Client: My target is tRNA 2-thiouridine synthesizing protein A from Gammaproteobacteria: MDSSQLKIVTIDAIGQPCPMPLLMLKRALKANSITETKFHLISSDENSEVDILRYCQLHHLQCRFQMISDHEFHYEIAQNMQD

My starting minibinder is: SELEKYIKIIEDILKNNKKKHAEVIKIFIEALSAIMKHMKLMSKKDENEFYDIIDLLDEVDPKPSKKSKKRAKKVAKSLKKFLKKMLKKVKANN

In silico complex, binder last:
Amino acid sequence: MDSSQLKIVTIDAIGQPCPMPLLMLKRALKANSITETKFHLISSDENSEVDILRYCQLHHLQCRFQMISDHEFHYEIAQNMQD
Amino acid sequence: SELEKYIKIIEDILKNNKKKHAEVIKIFIEALSAIMKHMKLMSKKDENEFYDIIDLLDEVDPKPSKKSKKRAKKVAKSLKKFLKKMLKKVKANN
């Protein structure tokens, strides 16, 4: 019952144009229990910020965005505990 | 233009598809990518329709079946309509 033991699923979408990173996230969300999983999505498309953040907002998911470089964007996605 | 290219390809798929199911799905993704280049021209309603089409595509099983091909046809119809709308907006803005 230790919440620090969440499974981490990495979604490597480097080289994939939008909307492919979002489609890969949706697939991962269907394949894994949202209560047991933290998702780490990596994209090289600058337009992924709009896609991923909007999707997470609409579906009440917590999302933390980090730009590593002009060509590497990271998203930490998890169940929104405040919902 | 790139939008005109995909309109023609999708119309051919709807009329008499000779492409493999996986190739059709790839074409849908490419068409959506082409549309995203023009997101600045989208209204809020257009954005909602765009993401609704993405949801429809996500329901298409990549393994060919009667059900997945029927769903792919629904995506093709929606995508064609949206591509034509975006083409009009692009031409009006040039």

What does the site look like?

Consultant: Target P17, C18 and P19 form a loop beside a nonpolar helical patch of M20, L22 and L23, flanked by the basic K26, R27 and K30. Another helical stretch of the target presents N47, V50, D51, R54, Y55, L58 and H59. The binder meets this surface with its second and third helices. All structures and binding effects here are computed estimates, which experiments would have to confirm.

Client: What does N48Y/I54D/D58F do? Binder N48 hydrogen-bonds to target R54, I54 rests on target P19 and L23, and D58 pairs with target K26 and K30.

Consultant: It comes out behind the starting design in the prediction, with no reliable pose. Putting a charge against nonpolar residues and removing salt bridges could both hurt, but the edits cannot be separated.

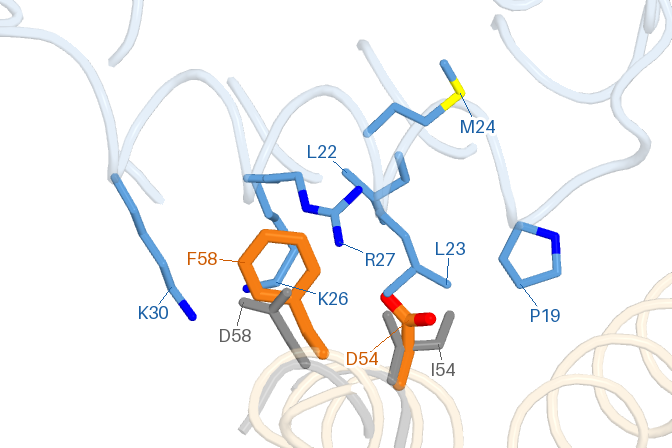
D58F and I54D near target P19, L23, K26 and K30, overlaid on the earlier pose, with old side chains gray, new ones orange and target residues blue. Dashes in these pictures mark polar contacts in a single prediction; some don't hold up in repeat predictions, and the text doesn't count them.

Client: And F50Y? Binder F50, in the third helix, has no lasting contact with the target.

Consultant: Predicted affinity increases, making this the running best. Y50 hydrogen-bonds to target D51, while binder Y51 adds contacts with target Y55 and the target D51 backbone. The added hydroxyl probably gives the ring a polar anchor.

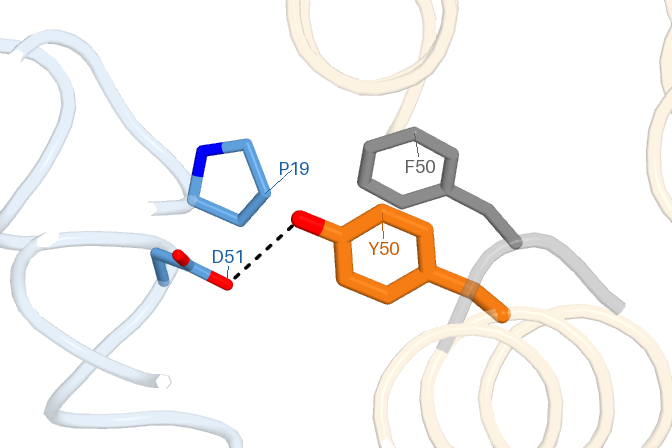
F50Y beside target P19 and D51.

Client: In the second helix, binder L32 lies against target P19. How does L32Y fare?

Consultant: Predicted binding is weaker, and the model settles on no convincing pose. Tyrosine may be too large or polar for this spot, though that is only an inference.

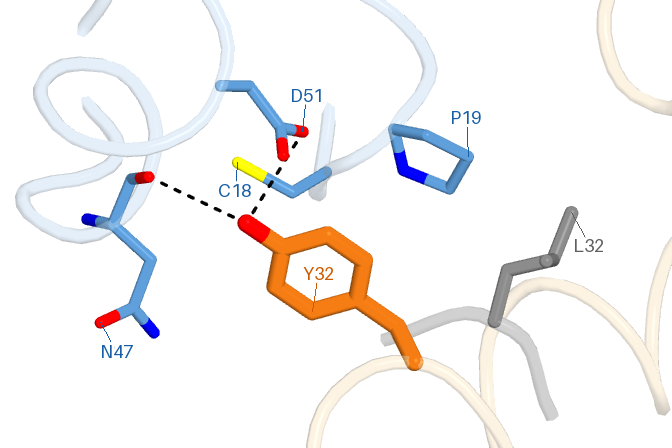
L32Y with target C18, P19, N47 and D51.

Client: What about D58S? Binder D58 now touches target L23 and K26 and forms a salt bridge with target K30.

Consultant: The edit is predicted to diminish binding. S58 only grazes the target. Binder E59 picks up a bridge to target K30, but that apparently cannot replace an acid facing this basic patch from position 58.

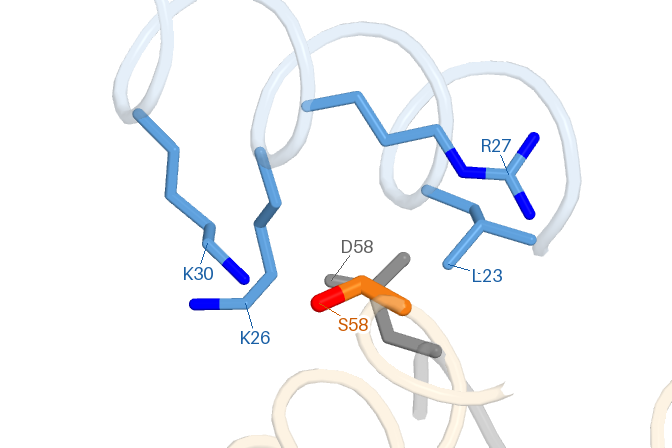
D58S near target L23, K26, R27 and K30.

Client: Binder E47, in the third helix, makes only glancing contact with target R54 in the running best. What happens with E47S?

Consultant: Predicted affinity increases greatly, and the edit is carried forward. S47 hydrogen-bonds to target R54, as does the backbone of binder M42. Binder M39 reaches target D51, and binder Y51 trades some contacts for one with target H59. A smaller side chain may let the arginine settle closer to the binder.

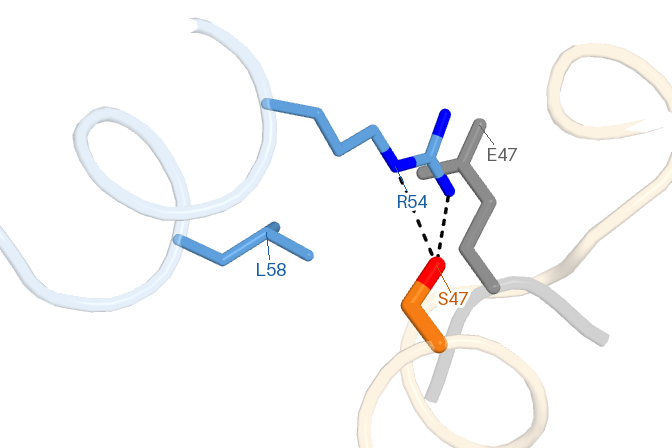
E47S beside target R54 and L58.

Client: Binder D55 forms salt bridges with target K26 and K30. What about D55E?

Consultant: That variant comes out far behind in the prediction. E55 retains both bridges, but the hydrogen bonds from binder M42 to target R54 and binder Y50 to target D51 disappear. The extra length may shift the binder enough to disturb distant contacts.

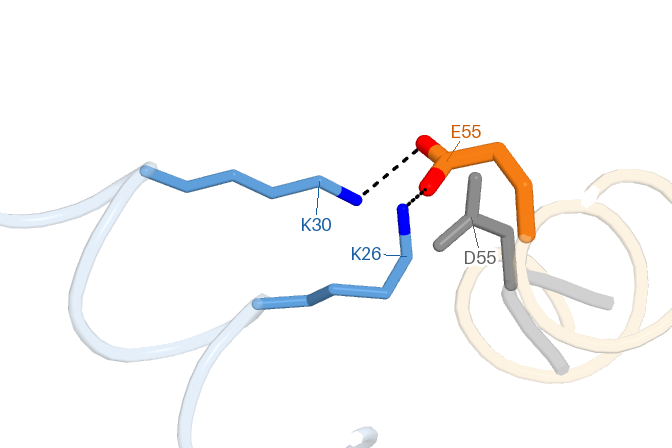
D55E with target K26 and K30.

Client: And Y50L, at the binder tyrosine that hydrogen-bonds to target D51?

Consultant: Predicted binding is much weaker. L50 finds no stable contact. Like the original phenylalanine, leucine cannot donate a side-chain hydrogen bond, which supports a role for the hydroxyl.

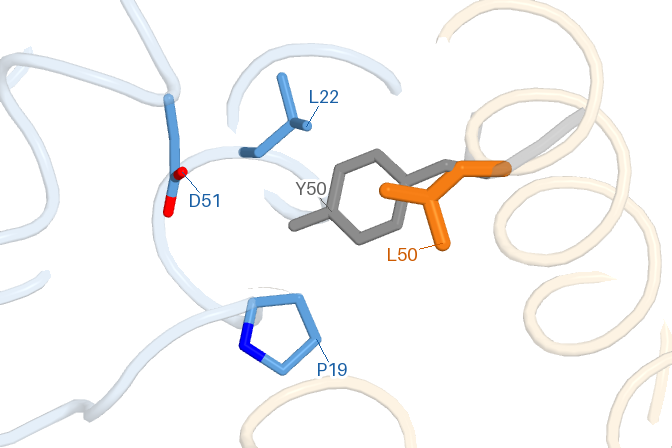
Y50L near target P19, L22 and D51.

Client: Binder I54 sits among target P19, L22, L23 and K26. What does I54Y do?

Consultant: It is predicted to diminish binding sharply. Y54 touches the same residues, but binder Y50 and Y51 lose their hydrogen bonds to target D51 and Y55. The larger ring probably crowds a space that isoleucine already fills.

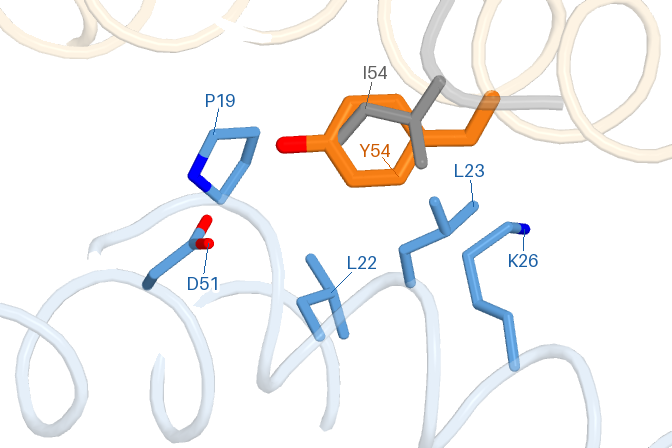
I54Y among target P19, L22, L23, K26 and D51.

Client: How about M39L/Y51R? Binder M39 lies on target V50, D51 and R54. Binder Y51 touches target L22, Y55, L58 and H59 and hydrogen-bonds to the Y55 backbone.

Consultant: Predicted affinity decreases steeply. L39 keeps only target V50, and R51 puts a positive charge near target R54. Lost packing and repulsion are both plausible causes, and neither edit is isolated.

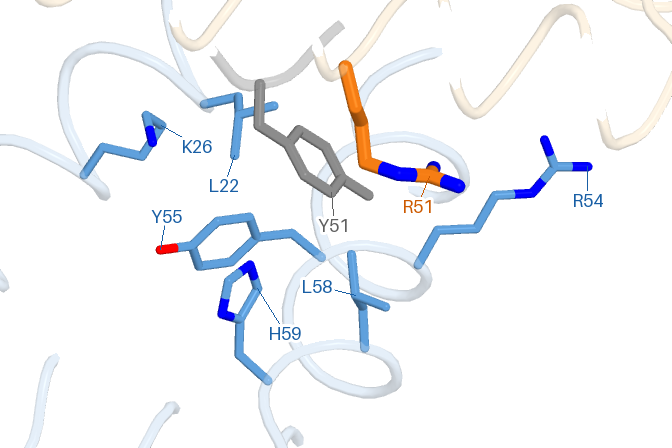
Y51R with target L22, R54, Y55, L58 and H59.

Client: What about L57R/D58E? Binder L57 contacts target L23, while D58 now touches target L23 and bridges to target R27.

Consultant: The pair falls far behind in the prediction. R57 hardly reaches target L23. E58 preserves the aspartate's contacts, but binder Y50 loses its bond to target D51. Arginine may suit the nonpolar patch poorly, though either edit could be responsible.

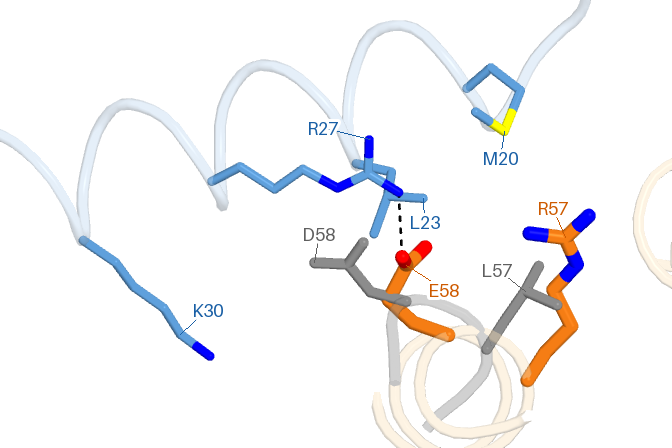
D58E and L57R near target M20, L23, R27 and K30.

Client: And D58E alone, at that same contact with target L23 and R27?

Consultant: Predicted binding is much weaker here too. E58 switches to target K26 and K30, and binder M42 and Y50 lose their bonds to target R54 and D51. Length seems to matter as well as charge, and this edit could account for the previous result without L57R.

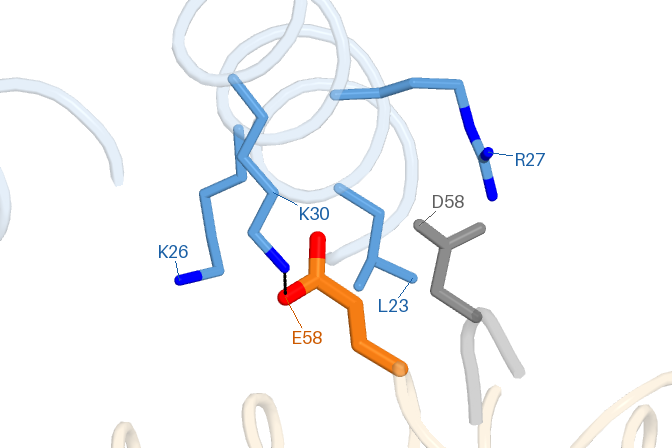
D58E with target L23, K26, R27 and K30.

Client: What does I29F/L32F/Y51E do? Binder I29 touches target M20, L32 touches target P19, and Y51 spans target L22, Y55, L58 and H59.

Consultant: Predicted affinity decreases. F29 spreads over target P17, P19 and M20, F32 stays on target P19, and E51 bonds with target K26 and H59. However, binder S33 loses its hydrogen bond to the target C18 backbone. The bigger rings may displace the second helix, but no single edit can be blamed.

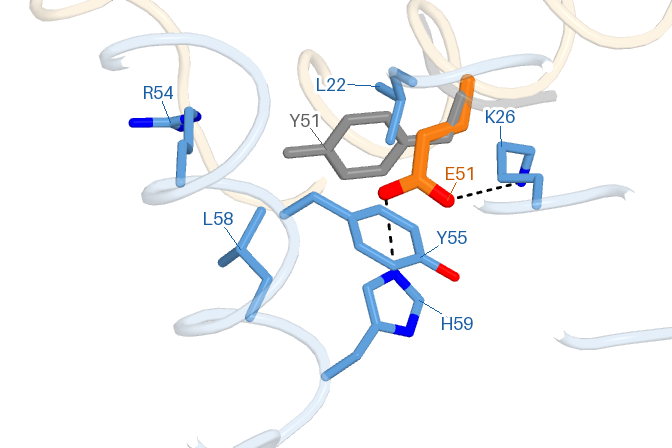
Y51E near target L22, K26, Y55, L58 and H59.

Client: And Y50D/D58E, changing the binder's partners for target D51 and R27?

Consultant: It comes out far behind in the prediction and has no dependable pose. D50 would presumably repel target D51, but D58E is already costly alone, so the share of Y50D is unknown.

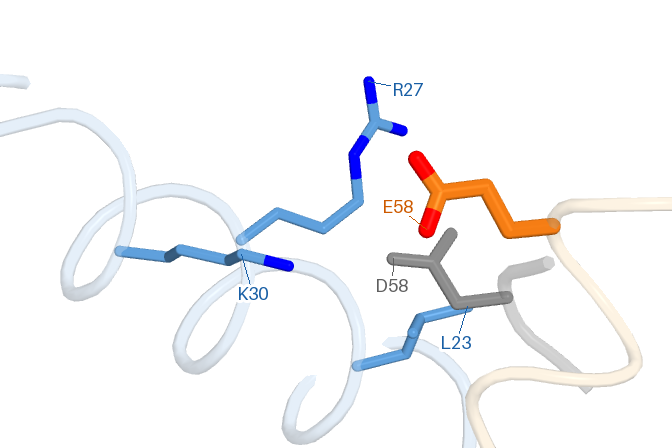
D58E beside target L23, R27 and K30.

Client: What about I29A/D58E? Binder I29 rests on target M20, and D58 on target L23 and R27.

Consultant: This is predicted to diminish binding greatly. A29 still touches target M20, while E58 makes no salt bridge. Binder M42 and Y50 lose the same hydrogen bonds as with D58E alone, so the result says little about alanine.

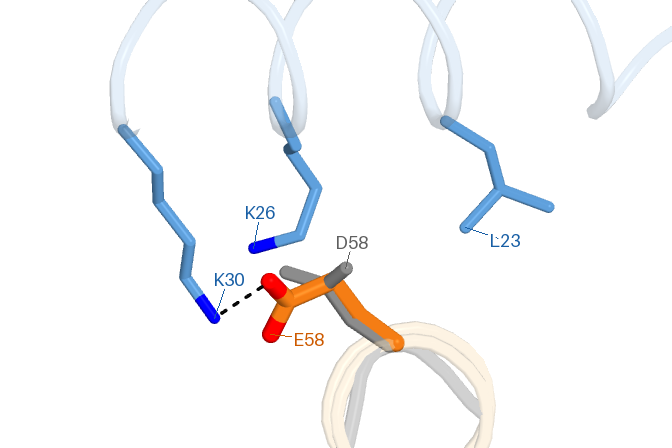
D58E near target L23, K26 and K30, with the old binder overlaid on the new pose.

Client: Neither binder D61, in the third helix, nor S68, in the fourth, has a steady target contact. How does D61I/S68A fare?

Consultant: It is predicted to boost binding and becomes the running best. I61 settles on target M20 and L23, while A68 makes no lasting contact. Extra nonpolar packing is the likely reason, although alanine could contribute by stabilizing its helix.

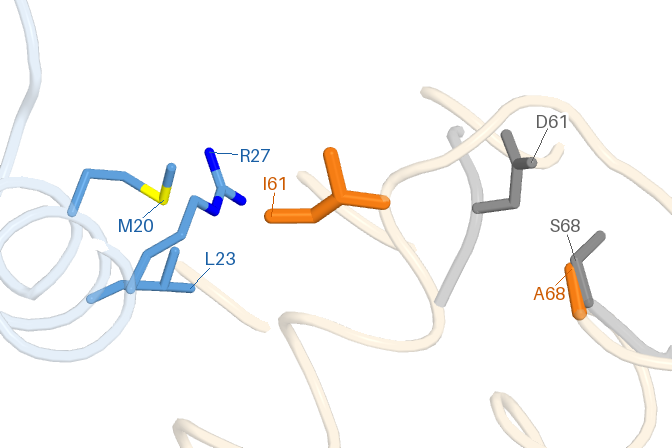
D61I and S68A with target M20, L23 and R27, with the old binder overlaid on the new pose.

Client: What about M36V/S47E? Binder M36 touches target N47 and D51, and S47 hydrogen-bonds to target R54.

Consultant: Predicted affinity is about unchanged, so the running best stays. V36 contacts target C18, and E47 forms a salt bridge with target R54, while the backbones of binder M39 and M42 lose their bonds to that arginine. Gains and losses may cancel. Serine's earlier advantage therefore seems to depend on context, or valine may offset its loss.

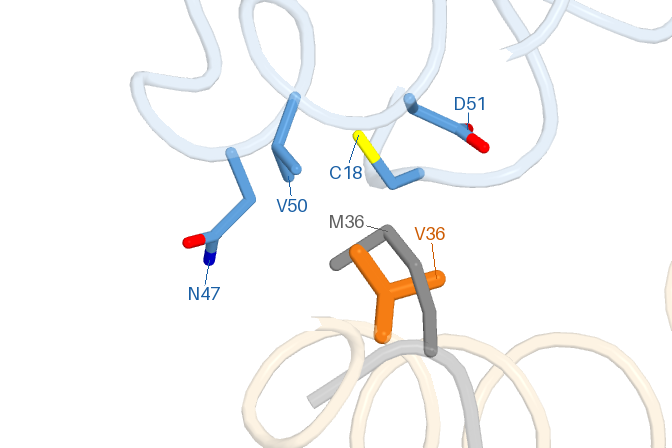
M36V among target C18, N47, V50 and D51.

Client: And D58N? Binder D58 touches target L23 and still bridges to target R27.

Consultant: Predicted binding is far weaker. N58 keeps the L23 contact but offers target R27 only a hydrogen bond, and binder D55 loses its bridge to target K30. Since asparagine is nearly the same size, the missing charge is the likely cause.

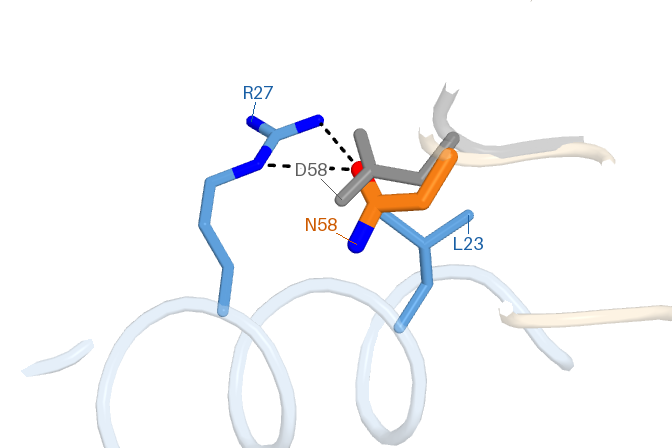
D58N beside target L23 and R27.

Client: What does K19Y/M36V/K37R do? Binder K19, in a loop, and K37, in the second helix, lack steady target contacts, while M36 touches target N47 and D51.

Consultant: It comes out ahead in the prediction and is the new running best. V36 fits against target C18 and D51, R37 brushes target N47, and Y19 has no regular partner. Binder Y50 gains target P19, though I61 loses target L23. Closer packing at the target loop may help, but the credit belongs to the edits as a group.

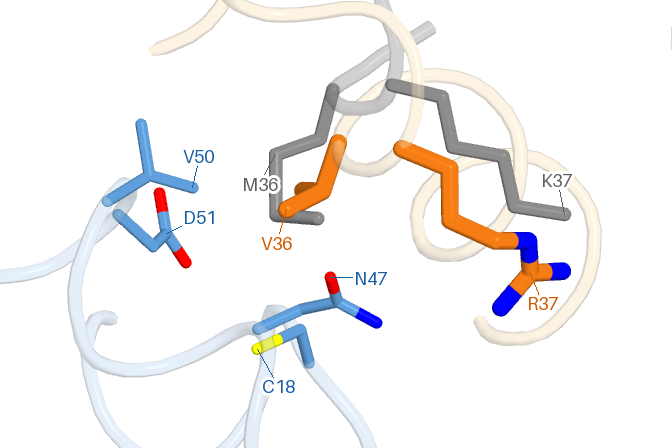
M36V and K37R near target C18, N47, V50 and D51.

Client: And Y51H? Binder Y51 contacts target L22, Y55, L58 and H59, with a hydrogen bond to the Y55 backbone.

Consultant: Predicted binding is essentially the same, and the tyrosine stays. H51 touches only target Y55. The contacts do not explain why so much can be lost at so little cost.

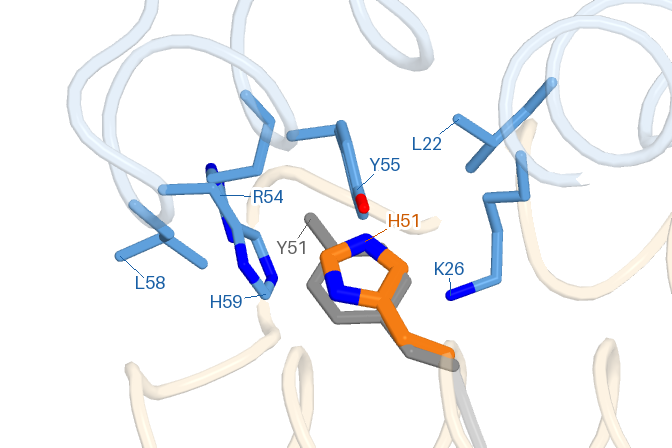
Y51H with target L22, Y55, L58 and H59.

Client: Which design is best overall?

Consultant: The one carrying K19Y/M36V/K37R/E47S/F50Y/D61I/S68A. It has a confidently modelled interface and comes out far ahead of the start in the prediction.

Its sequence is: SELEKYIKIIEDILKNNKYKHAEVIKIFIEALSAIVRHMKLMSKKDSNEYYDIIDLLDEVIPKPSKKAKKRAKKVAKSLKKFLKKMLKKVKANN

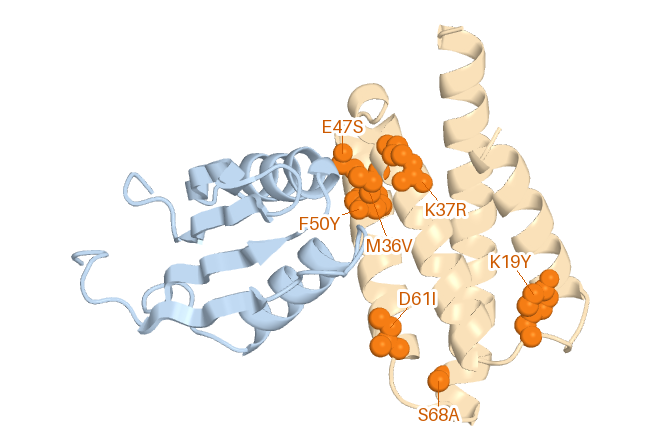
The final complex, with the target pale blue, the binder pale orange and side chains that differ from the start as orange spheres.

Client: So what does this target want from a binder?

Consultant: The predictions favor aliphatic side chains over target C18 to L23, supplied by binder I29, L32, V36, I54, L57 and I61. They favor hydrogen bonds from binder Y50 to target D51, from S33 to the target C18 backbone, and from S47 and the nearby backbone to target R54, with binder M39 packed alongside. Aspartates at binder 55 and 58 suit target K26, R27 and K30. Binder 51 accepts tyrosine or histidine against target Y55, while variants with a charge there fare worse, though other edits accompany it.

The predictions argue against tyrosine at binder 32 or 54, losing the tyrosine at 50, lengthening either aspartate to glutamate, and neutralizing 58. Even an edit that keeps its local contacts can cost hydrogen bonds elsewhere in the modelled interface.